Side-chain variants of a minibinder against a Chryseobacterium response regulator receiver domain-containing protein

The target was a response regulator receiver domain-containing protein from Chryseobacterium.

Target sequence: MTKDYLNVFLIEDDEGKRIFFENIFTDSKIAITTNTFHNVKCVMDLLGEEDILVPEMVWINKSILEKDNSEFLSEIKSDVKFNTMVILIYSEKFKNDEEDDFLVKGANILMKLPDNYKDMKKIVSEIITINWQYHTSGFNKNNFIMKV

Starting binder sequence: NSKPELLYKLDAQVSDDITGTGKLYKKDDKRILIVAVKIKNQKPQIARYTNPNFVKADIRKGIDKFANEVKSQ

All structures and binding effects described here were computed with a model rather than measured.

1. The first step applied K3E to a loop of the starting binder, where K3 only grazed target D101. The edit was predicted to be a wash. E3 formed a salt bridge with target K105 but also brought its negative charge close to target D101, so attraction and repulsion may have cancelled. The starting design remained the running best.

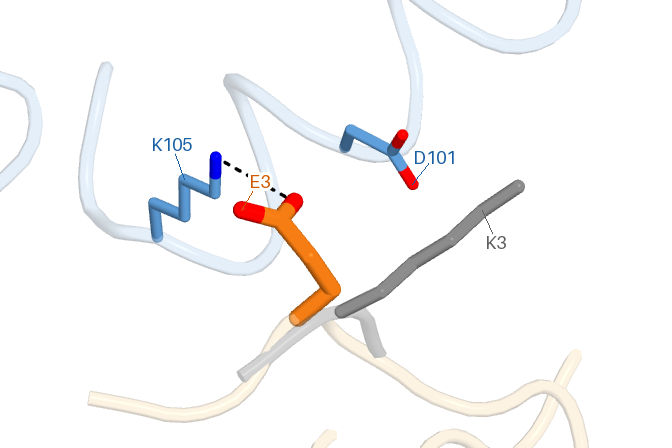
Binder edit K3E near target D101 and K105, with the old side chain in gray, the new one in orange and the target residues in blue. Throughout, dashed lines are the polar contacts of just the one model drawn; the description keeps to bonds found in a majority of the models.

2. I34L altered a residue in binder strand 3 that rested against L103 and V104 in a target helix. Predicted binding after I34L was stronger. L34 kept those contacts and also reached target D100. Leucine is as large and as hydrophobic as isoleucine but branches farther from the backbone, a shape that probably fitted the helix surface better. I34L was carried forward.

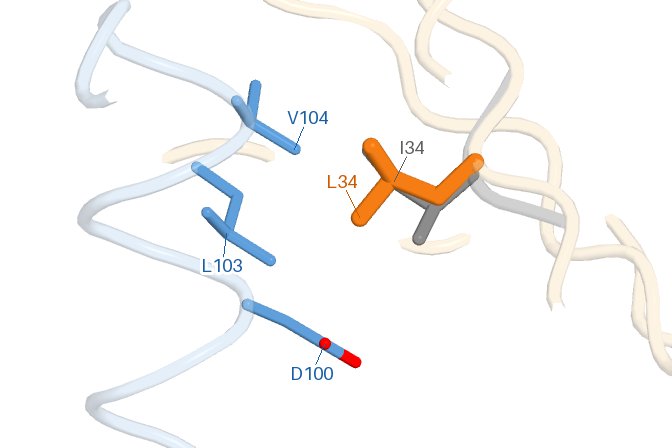
Binder edit I34L with target D100, L103 and V104.

3. I46Y replaced an isoleucine in binder strand 4 that lay against target I145 and K147. The model indicated that I46Y strengthened the interface with the target. Y46 had the same partners, so the gain may have come from a broad ring covering target I145 and the hydrocarbon stem of target K147 more fully. The running best now carried I34L+I46Y.

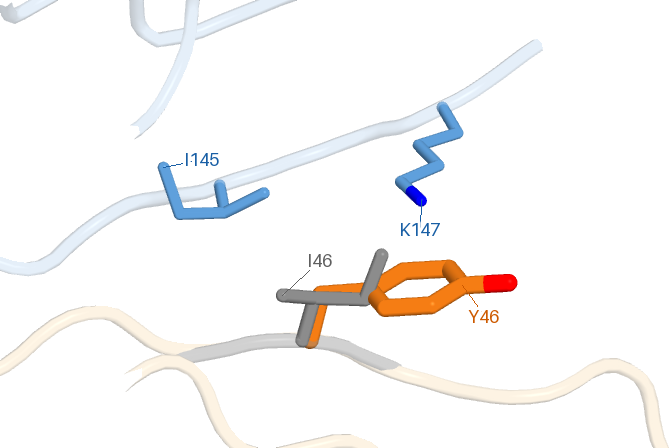
Binder edit I46Y with target I145 and K147.

4. A47M enlarged the next residue of binder strand 4, an alanine in marginal contact with target N143 and I145. The A47M variant was computed to bind the target worse. M47 settled against target N143, while binder Y49 lost its own contact with that residue. The long methionine thus appeared to displace a useful interaction, and the edit was dropped.

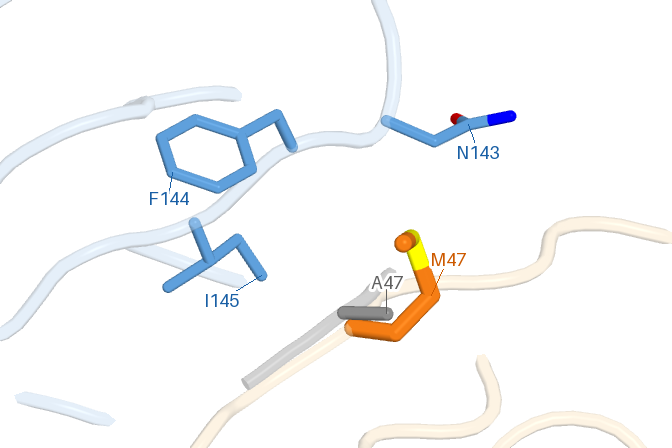
Binder edit A47M with target N143, F144 and I145.

5. A47P changed the same alanine, which only brushed target N143 and I145. Compared with the running best, the A47P variant was expected to bind the target far more weakly. P47 made the same faint contacts, which left the loss unexplained. A backbone effect was plausible, because proline lacks an amide hydrogen and fits poorly within a strand, and neighbouring binder R48 made a main-chain hydrogen bond with the target. Alanine was retained.

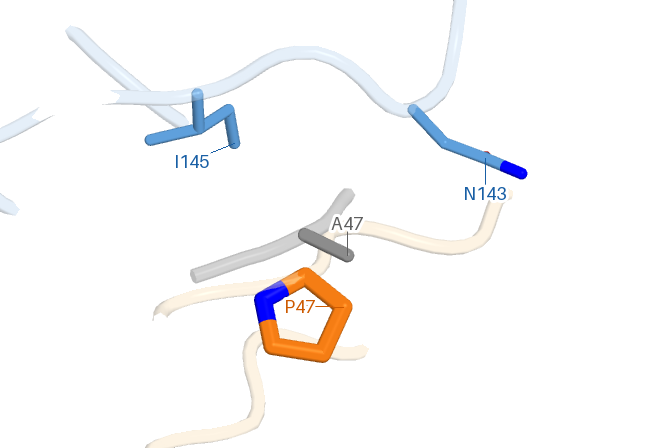
Binder edit A47P with target N143 and I145.

6. R48L replaced an arginine in binder strand 4 that hydrogen-bonded to the backbone of target L103, G106, A107 and N142. R48 also lay against target G106 and I145, paired its main chain with that of target N143, and sat near the like charge of target K77. R48L was a predicted setback. Of these contacts, L48 kept only that with target I145. Elsewhere, binder Y25 lost its hydrogen bond and packing with target D100, and binder K27 parted from target V104, although binder P4 gained contact with target K105. A leucine side chain cannot donate hydrogen bonds, and losing that anchor probably let the binder shift. The edit was not kept.

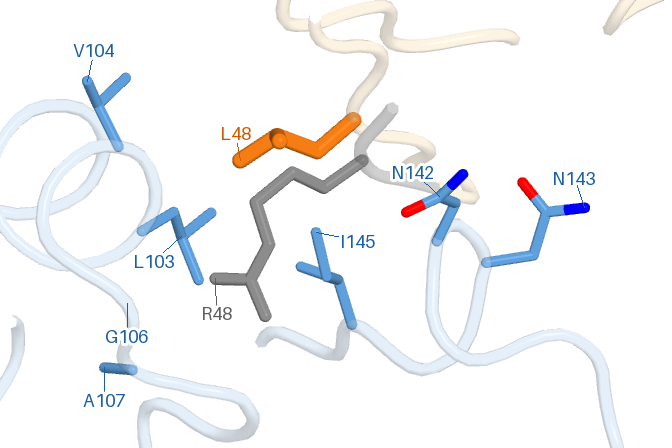
Binder edit R48L with target L103, V104, G106, A107, N142, N143 and I145.

7. I32L was made in binder strand 3, where I32 pressed against target V104. Modelled binding after I32L was weaker. L32 still met target V104, so the contacts offered no clear explanation, though the branch next to the backbone in isoleucine may have suited this site better. The exchange favored at binder position 34 did not transfer along the strand, and I32 stayed.

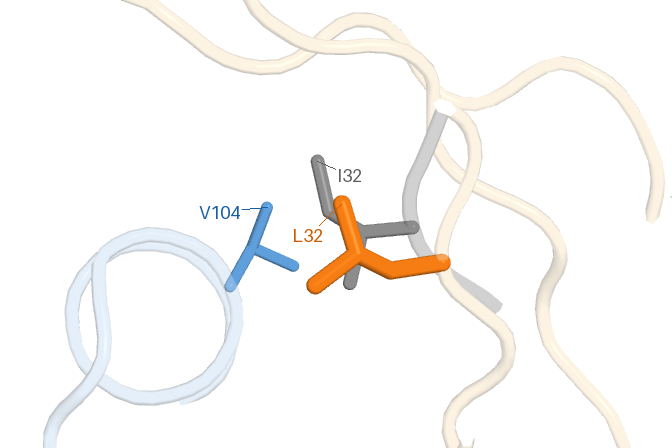
Binder edit I32L beside target V104.

8. K30R exchanged a lysine in binder strand 3 that had no lasting contact with the target. According to the model, the edit left the strength of the interface essentially intact. R30 preserved the positive charge and just skimmed target V104, presumably too lightly to matter. The running best was unchanged.

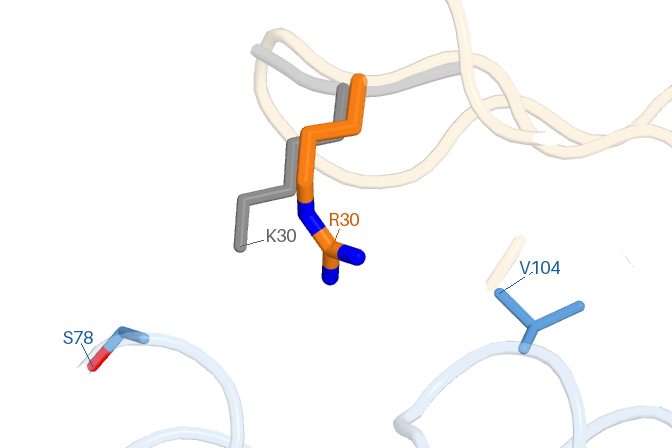
Binder edit K30R with target S78 and V104.

9. S2W placed a tryptophan in the N-terminal loop of the binder, where S2 made glancing contact with target K105. The S2W variant was predicted to bind worse. W2 likewise only grazed target K105, and the contacts did not account for the decline. One possibility was that the bulky ring, finding nowhere to bury itself, disturbed the loop. Serine was kept.

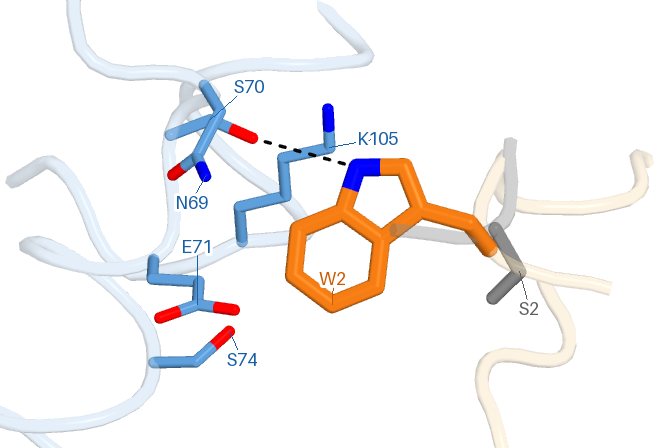
Binder edit S2W with target N69, S70, E71, S74 and K105.

10. Y46F removed the hydroxyl from binder Y46, which rested on target I145 and K147. The Y46F variant was expected to bind the target about as tightly as the running best. F46 retained the same partners, suggesting that the gain in step 3 came from the aromatic ring and owed little to the hydroxyl. Y46 remained in place.

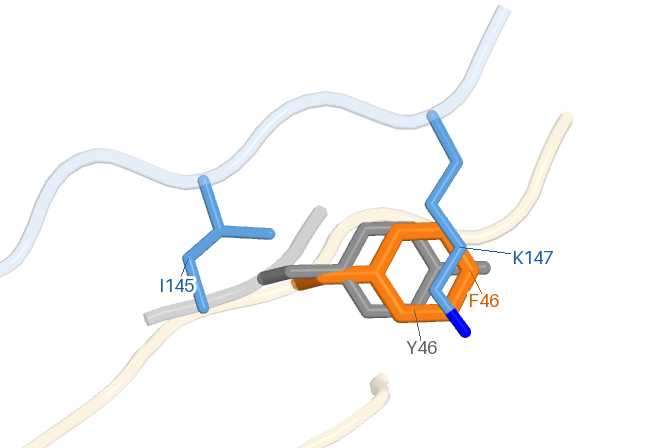
Binder edit Y46F with target I145 and K147.

11. N68D introduced a negative charge into binder helix 1, at a residue with no persistent target contact. The edit was likely neutral for binding, as judged by the model. D68 did not engage the target either, and its charge was probably too remote to affect the interface. The edit was not carried forward.

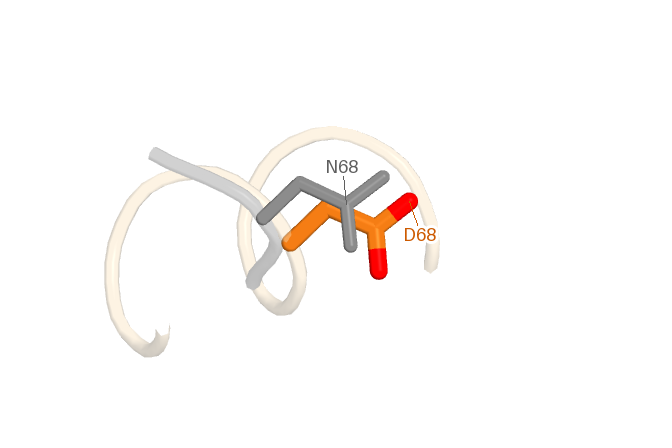
Binder edit N68D, with no target residue close enough to be drawn.

12. K27R changed a lysine in binder strand 2 that lay along target V104 and K105. Computed binding after K27R was about the same. R27 preserved that packing and added a hydrogen bond to target S74. Hydrogen bonds at a protein surface often merely replace bonds to water, which may be why this one brought no clear benefit. The running best stood.

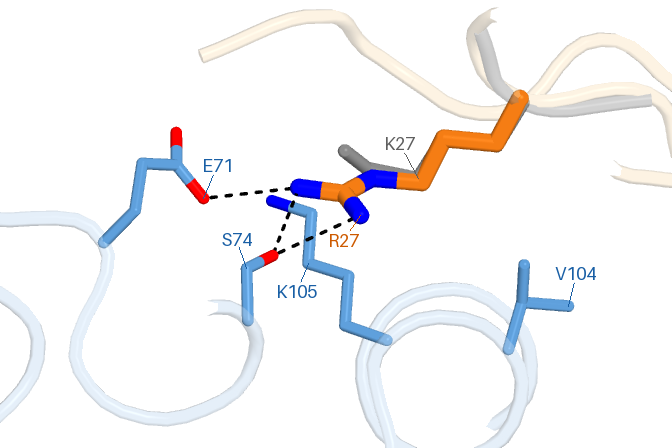
Binder edit K27R with target E71, S74, V104 and K105.

13. K27Y substituted an aromatic residue for the same lysine next to target V104 and K105. In the model, K27Y strengthened the interface with the target. Y27 kept those partners, while binder K3 gained a salt bridge with target D101 and binder P4 came to rest on target K105. The rigid, uncharged ring probably offered a better packing surface than lysine or arginine, and it may have helped the N-terminal loop of the binder settle onto the target helix. K27Y joined the running best.

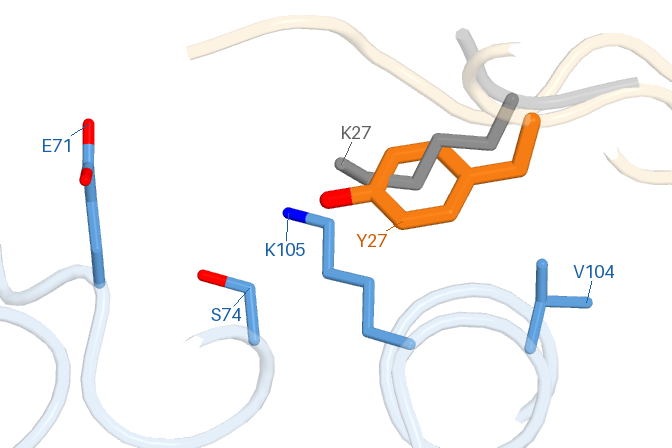
Binder edit K27Y with target E71, S74, V104 and K105.

14. Y25R replaced a tyrosine in binder strand 2 that hydrogen-bonded to target D100 and lay across target D100 and V104. For the Y25R variant, the modelled interface was poorer. R25 formed salt bridges with target D100 and D101 and still touched target V104, but the packing against target D100 was gone. Pairing charges requires stripping water from them, and the new salt bridges apparently did not repay the loss of a well-seated ring and its hydroxyl. Y25 was retained.

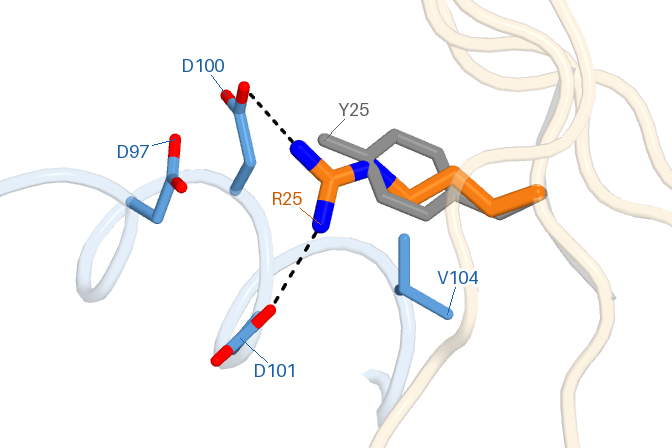
Binder edit Y25R with target D97, D100, D101 and V104.

15. R48E reversed the charge of binder R48, which was bonded to the target backbone at L103, G106, A107, N142 and N143. The R48E variant was expected to bind the target far more weakly than the running best. The model could not place this binder reliably, so no new contacts could be assigned. Glutamate, like leucine, cannot donate side-chain hydrogen bonds to backbone carbonyls, and its charge would also repel their oxygens, which may explain the larger loss. Any attraction to target K77 seemed insufficient to compensate. The edit was discarded.

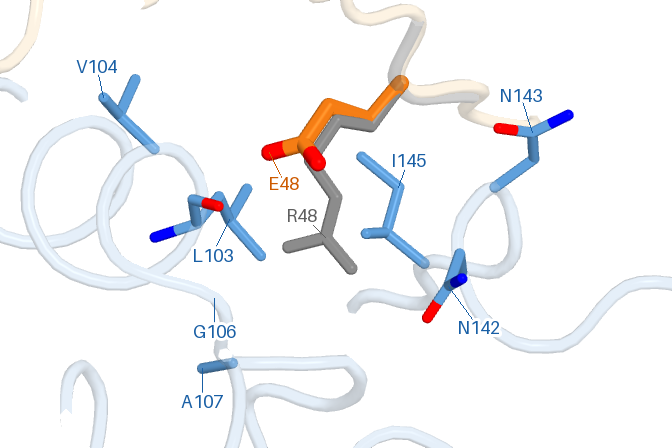
Binder edit R48E, laid onto the pose of the earlier design, with target L103, V104, G106, A107, N142, N143 and I145.

16. L34E put a carboxylate in binder strand 3, where L34 nestled against target D100, L103 and V104. The edit was predicted to be a large setback. E34 lost that packing and sat close to the like charge of target D100, although it touched target I145 and formed a salt bridge with target K147. Repulsion and the loss of hydrophobic contact with the helix probably outweighed the new interactions. L34 was kept.

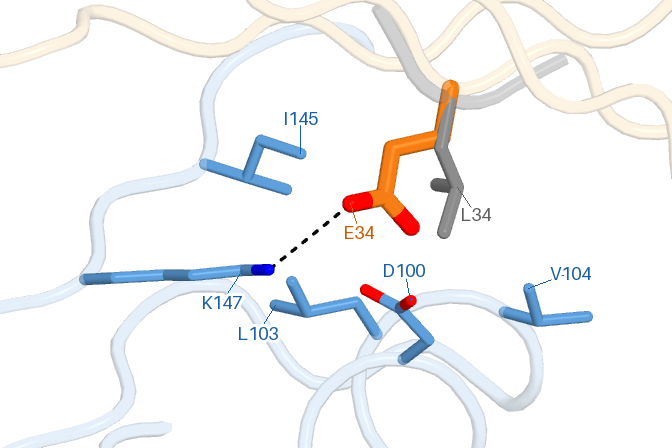
Binder edit L34E with target D100, L103, V104, I145 and K147.

The best design overall was I34L+I46Y+K27Y. It had a confidently modelled interface and was predicted to bind far better than the starting design.

Final binder sequence: NSKPELLYKLDAQVSDDITGTGKLYKYDDKRILLVAVKIKNQKPQYARYTNPNFVKADIRKGIDKFANEVKSQ

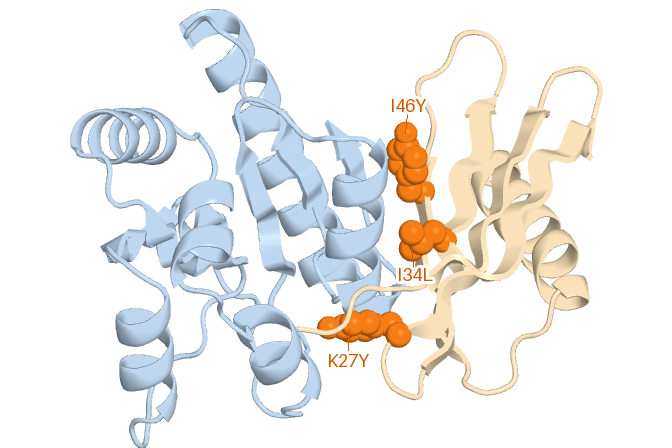
The whole final complex, with the target in pale blue, the binder in pale orange and the side chains changed by I34L+I46Y+K27Y as orange spheres.

Taken together, the predictions favored a binder that covered target L103 and V104 with well-fitted hydrophobic and aromatic side chains: tyrosines at binder positions 25 and 27, isoleucine at 32 and leucine at 34, supported by P4. They also favored an aromatic ring at binder position 46, either tyrosine or phenylalanine, against target I145 and K147. Binder position 48 was best served by arginine, apparently as a hydrogen-bond donor to the target backbone, despite the nearby positive charge of target K77. Binder K23 and K3 added salt bridges to target D100 and D101, respectively, although no step tested those bridges directly.

The predictions disfavored, above all, an acidic residue at binder position 34 or 48 and proline at 47. Methionine at binder position 47, leucine at 32 or 48, arginine at 25 and tryptophan at 2 also lowered predicted binding. In general, the model favored refining the shape of side chains already in contact with this target, and penalized giving up that packing for new salt bridges.